Student: The target is an isoprenyl transferase from Actinomycetes: MAVILDGNRRWAAEHRLPLFAAYRAGAVRVHELAGWCEQAGITFVTVWALSRDNLRRAPAVVRQITGAVTAGLQTMASTRRWRIRIIGAMDELRPEDARTLREITEQTRHIQGITLNVAVAYSGRDDIVSAVRSLIRSDGAGGGAVTEDRLARHLSTAGQPDVDLVIRTSGEQRLSGFMVWQVAEAELYFTDTAWPDFDHHSFDAALRWYHGRHRRFGR

The starting minibinder is: MLKKLYELVLSAKNPDEFYERFNIFVDWADDNHEDDDFDEEEFSESMKELMALFEKLEAEEEESQ

Tutor: All the structures and changes in binding here are computational predictions, unconfirmed by measurement.

Student: Does H33D improve the binder's fit to the target?

Tutor: Yes, predicted binding improves greatly. In a binder loop, H33 lies against the target's R57 and A58 and hydrogen-bonds to the R56 backbone. D33 rests on the target's P59 instead, and the whole binder shifts. Its F18 gains contact with the target's P18 and F20, and its F22 with Q64, while its N23 loses backbone hydrogen bonds. The benefit probably comes from this new seating. This variant becomes the parent sequence.

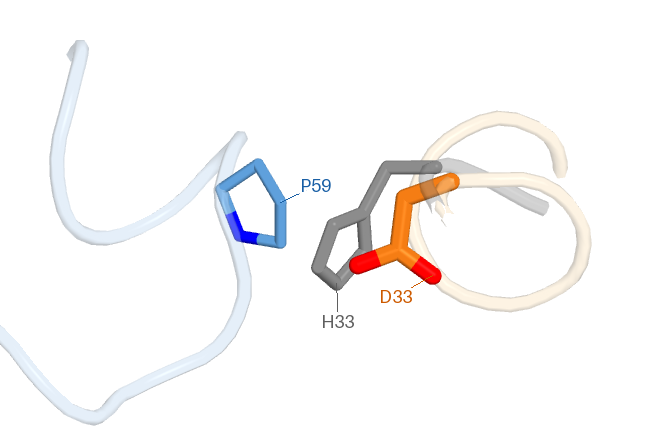
H33D near the target's P59, with the old binder overlaid on the new pose, the old side chain gray, the new one orange and target residues blue. These views use one predicted model apiece and draw its polar contacts as dashes; the discussion ignores those that don't recur across predictions.

Student: Should the S44D, M51Q variant bind worse than the parent sequence?

Tutor: No, it is predicted to bind better, and both mutations stay. In helix 3, S44 only grazes the target's R63 and R94, whereas D44 forms a salt bridge with R94. Q51 lies on the target's F20, as M51 does. The binder's D16 also pairs with the target's R16. Matching acids to arginines plausibly helps, though neither mutation is tested alone.

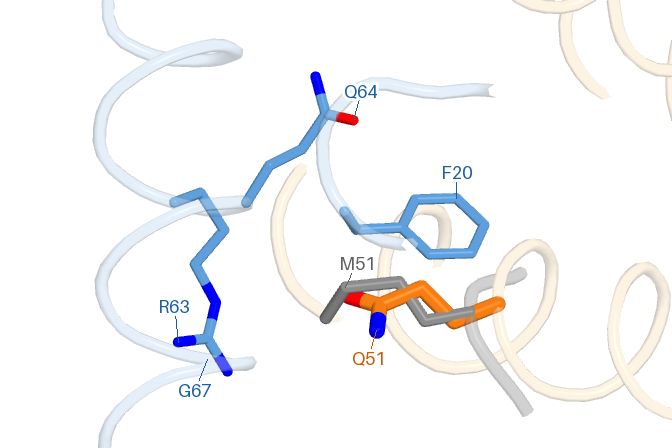
M51Q with the target's F20, R63, Q64 and G67.

Student: How do E20D, V26T and F54Y together affect the bound state?

Tutor: They are predicted to stabilise it, and all are carried forward. Each keeps its target partners: in helix 2, D20 pairs with R16 and T26 touches A60, while Y54 in helix 3 covers P18, F20 and A21. The binder's Y19 regains contact with the target's P18, but the contacts explain little else.

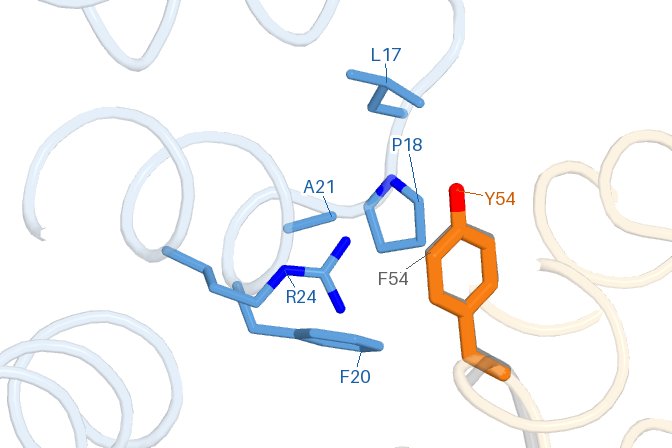
F54Y with the target's L17, P18, F20, A21 and R24.

Student: Would you rate E45A as positive, negative or null for affinity?

Tutor: Null, going by the prediction. Neither side chain at this helix 3 position makes lasting contact with the target. The parent sequence keeps E45.

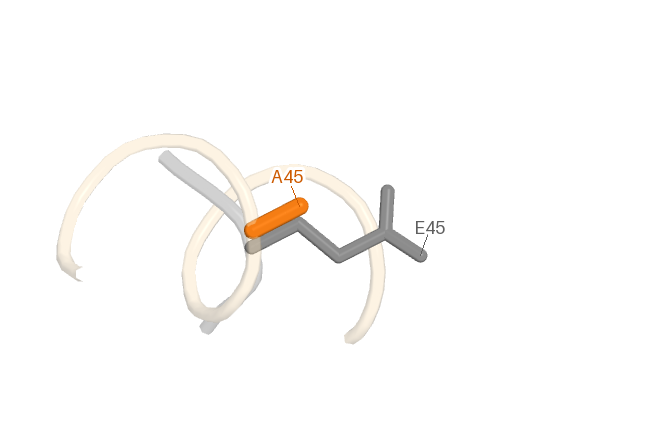
E45A, with no target residue close enough to draw.

Student: Would D33N be a gain or a loss for binding?

Tutor: A predicted loss, so D33 stays. The amide touches the target's P59 just as the acid does, but the binder's D30 loses its contact and backbone hydrogen bond with the target's A60. Removing the charge may unsettle the neighbouring residues.

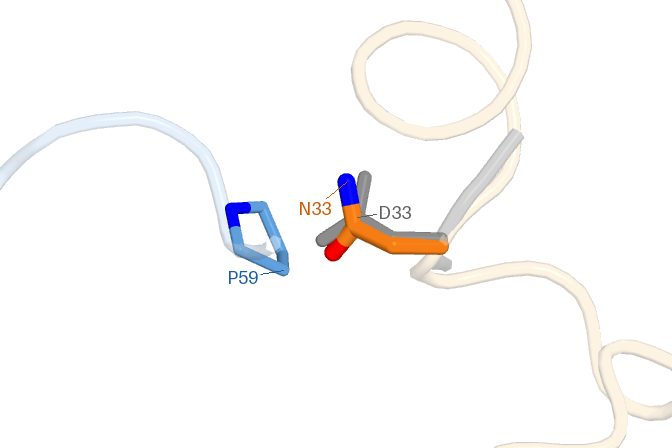
D33N beside the target's P59.

Student: Do L8F, D33F, K48A and L53H improve complementarity?

Tutor: Yes, modelled binding improves, giving a new parent sequence. F33 still meets the target's P59, and aromatic rings generally stack well on proline. The binder's E40 gains a salt bridge with the target's R63, while K48A gives up one with the target's E96. Positions 8 and 53 make no steady contact before or after. I cannot single out a cause, but position 33 evidently need not be acidic.

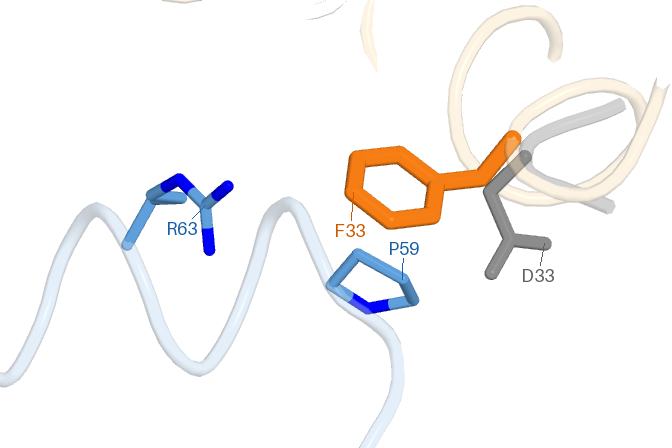
D33F with the target's P59 and R63.

Student: Should a variant with Q51E, Y54F, E55K and E58Q bind worse?

Tutor: Yes, it is predicted to, and is dropped. The binder's E55 and E58 both pair with the target's R24, and K55 and Q58 do not. E51 makes a replacement bridge, and F54 keeps the tyrosine's contacts and adds the target's L17. Trading two acids for one, and putting a positive charge near the arginine, probably outweighs that.

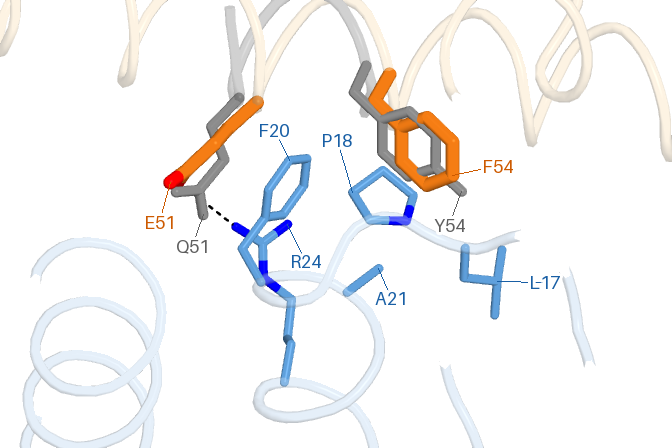
Y54F and Q51E with the target's L17, P18, F20, A21 and R24.

Student: What do T26L, F33R, D44P and E58Q do to the bound state?

Tutor: They strongly destabilise it in the model. L26 only brushes the target's A60, and R33 moves from P59 to A58. P44 cannot make aspartate's salt bridges to the target's R63 and R94, and proline may also distort helix 3. Q58 lets go of the target's R24, and the binder's D30 loses its hydrogen bond. The parent sequence stands.

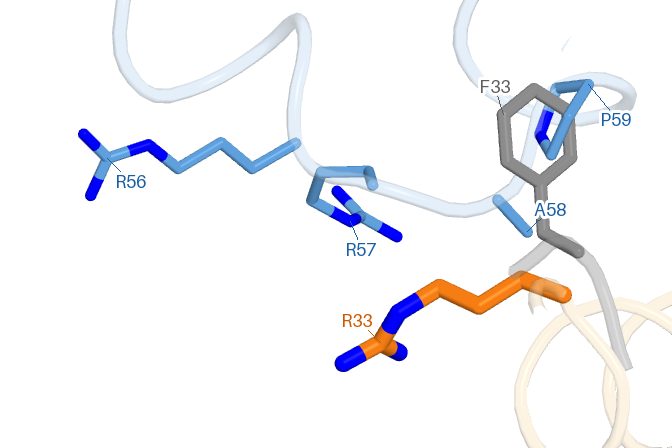
F33R with the target's R56, R57, A58 and P59, the old binder overlaid on the new pose.

Student: How would you rate Y19V, F22W and Q51M for affinity?

Tutor: Strongly negative, by prediction, so none is kept. V19 touches the same target residues as the tyrosine, R16, L17 and P18, with a much smaller side chain. W22 loses the target's Q64, which M51 picks up. The binder shifts, and its F18 comes off the target's P18 and F20. Disrupting this aromatic cluster is a likely cost.

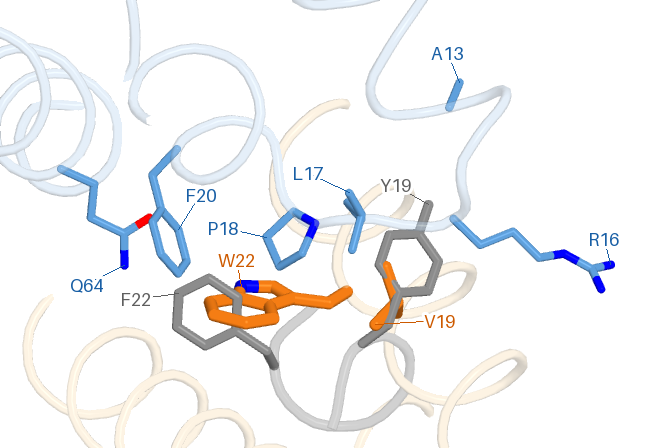
Y19V and F22W with the target's A13, R16, L17, P18, F20 and Q64.

Student: Is F43Y with E55K a gain or a loss?

Tutor: A computed loss, and the pair is set aside. F43 rests on the target's A60, whereas Y43 hydrogen-bonds to its backbone and leans on R63. Meanwhile the binder's D30 loses its own bond to that backbone, and T26 loses A60 too, so the hydroxyl may simply displace existing contacts. K55 again forfeits a salt bridge with the target's R24.

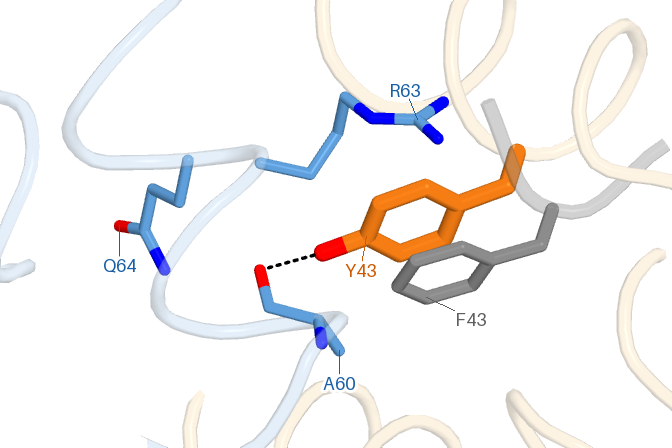
F43Y with the target's A60, R63 and Q64.

Student: Does V9T improve the fit?

Tutor: No, predicted binding is essentially unchanged. This helix 1 position has no steady target contact as valine or threonine, and V9 stays.

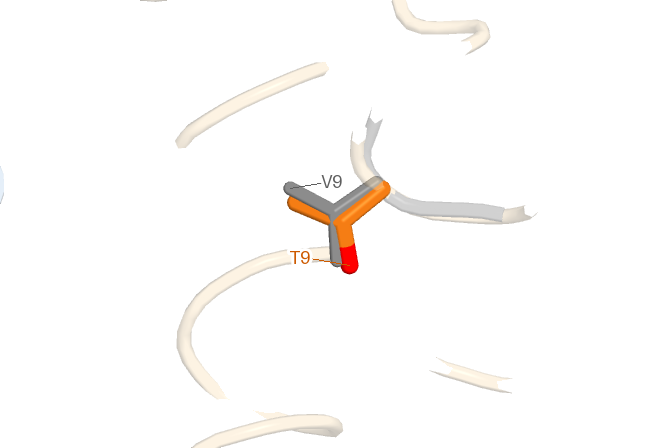
V9T, with no target residue near enough to show.

Student: Should we expect weaker binding from F33H, D44S, Q51M and Y54F?

Tutor: Yes, far weaker in the prediction, and the variant is discarded. All four restore starting residues. In the parent sequence these positions meet the target's P59, its R63 and R94, and the patch around its F20. The variant has no reliably placed complex, so I cannot say which contacts fail.

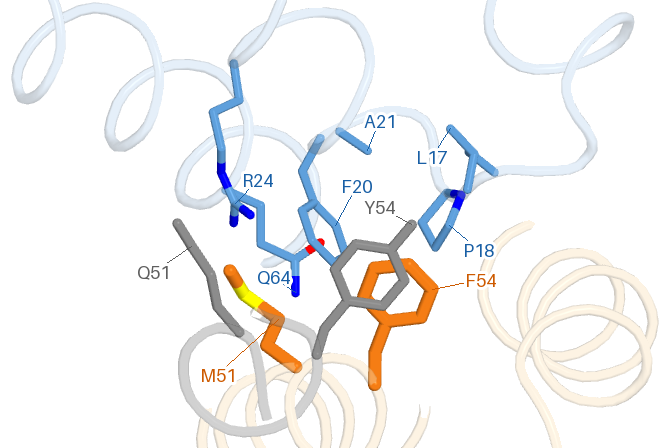
Y54F and Q51M with the target's L17, P18, F20, A21, R24 and Q64.

Student: How would you characterise the effect of D16E, Y19L and D30E?

Tutor: The modelled complex is greatly destabilised, so the parent sequence remains. E16 loses the salt bridge with the target's R16. E30 keeps the target's A58 but loses P59 and A60, including the hydrogen bond. L19 retains the tyrosine's partners, though the binder's F18 leaves the target's P18. Both acids keep their charge, which suggests that their length matters.

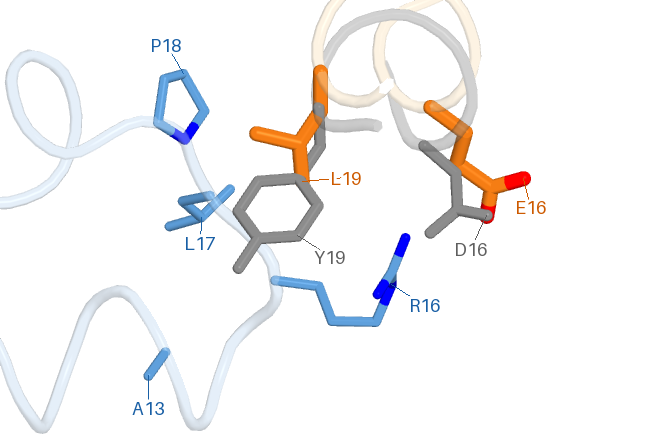
Y19L and D16E with the target's A13, R16, L17 and P18.

Student: Are Y19F, F22W, E55D and E58Q positive, negative or null together?

Tutor: Most likely null, as computed, and they are not adopted. F19 preserves the tyrosine's contacts, and W22 keeps the phenylalanine's while adding a hydrogen bond to the target's Q64. Q58 loses the target's R24, but D55 still pairs with it and the binder's Q51 gains a hydrogen bond there. So W22 and Q58 can be tolerated, perhaps because position 19 stays aromatic and 55 acidic.

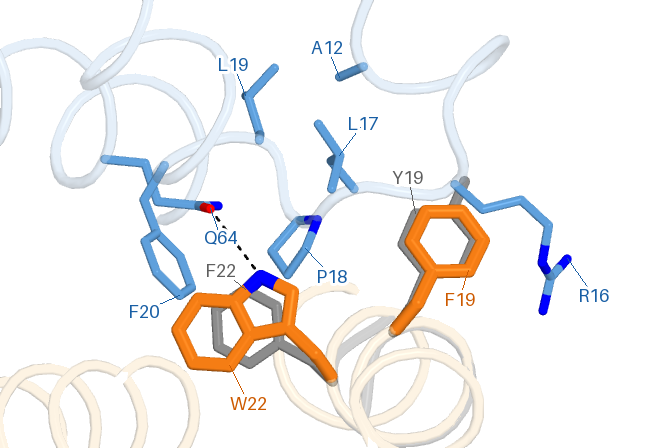
F22W and Y19F with the target's A12, R16, L17, P18, L19, F20 and Q64.

Student: Would F43L with Y54F gain or lose binding?

Tutor: It is predicted to lose binding, and is not kept. L43 touches the target's P59 in place of A60, and the binder's D30 again loses its hydrogen bond. F54 keeps the tyrosine's partners, so the contacts point more toward position 43, although the missing hydroxyl could contribute.

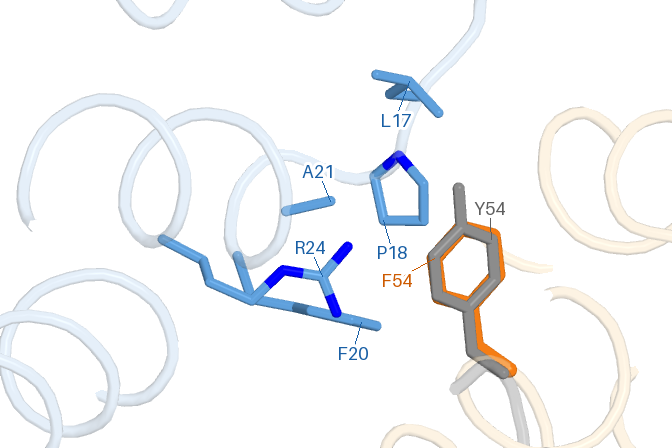
Y54F with the target's L17, P18, F20, A21 and R24.

Student: Do D20W, M47T, Q51F and Y54F make the interface more complementary?

Tutor: No, predicted binding worsens sharply, and the parent sequence stays. W20 loses the salt bridge with the target's R16, and the shorter T47 no longer reaches the target's Q64. F51 touches Q64 as well as F20, and F54 keeps its partners, but the added hydrophobic surface apparently does not compensate.

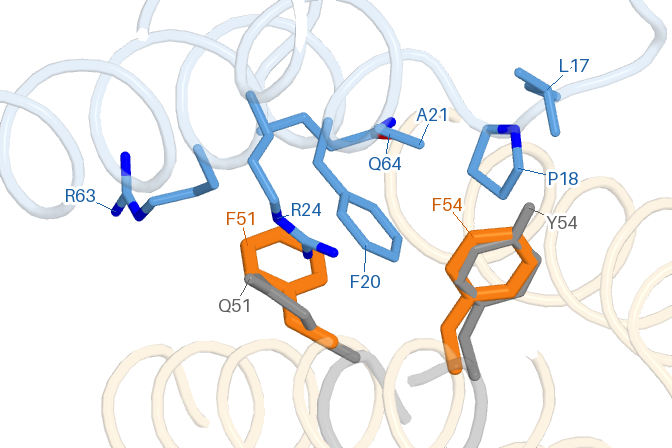
Y54F and Q51F with the target's L17, P18, F20, A21, R24, R63 and Q64.

Student: Which design is best overall?

Tutor: The parent sequence established by L8F, D33F, K48A and L53H, which also carries E20D, V26T, S44D, M51Q and F54Y. It has a confidently modelled interface and is predicted to bind far better than the start: MLKKLYEFVLSAKNPDEFYDRFNIFTDWADDNFEDDDFDEEEFDESMAELQAHYEKLEAEEEESQ

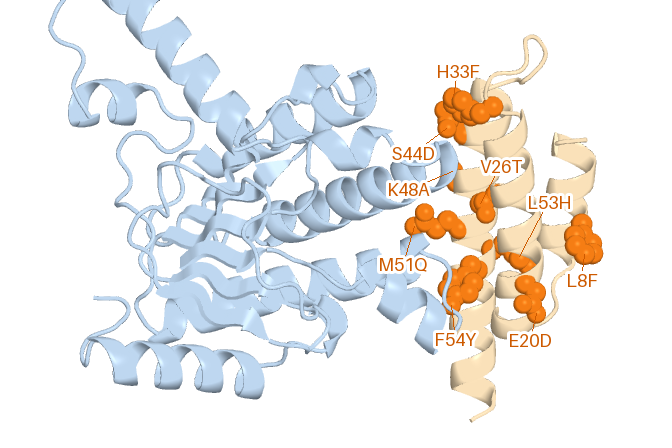
The whole final complex, with the target pale blue, the binder pale orange and side chains that differ from the start as orange spheres.

Student: What does this target want from a binder?

Tutor: The predictions favor aromatic packing bordered by acids, mainly from helices 2 and 3. Binder positions 18, 19, 22 and 54 suit aromatic rings around the target's P18 and F20. Tyrosine is the safer choice at 54 and glutamine at 51, though neither is tested alone. At the target's P59 and A60, the predictions favor F33, T26, F43 and especially D30, since every variant that loses its backbone hydrogen bond fares worse. The binder's M47 supplies the reach to the target's Q64.

The acids face the target's arginines: D16 and D20 meet R16, E40 meets R63, D44 meets R63 and R94, and E55 and E58 meet R24, with 58 apparently the more dispensable.

Judging mostly from combined mutations, avoid lysine at 55, aliphatic residues at 19, longer acids at 16 and 30, proline at 44, and tyrosine or leucine at 43. The mutations at 9 and 45, which make no steady target contact, bring no predicted benefit.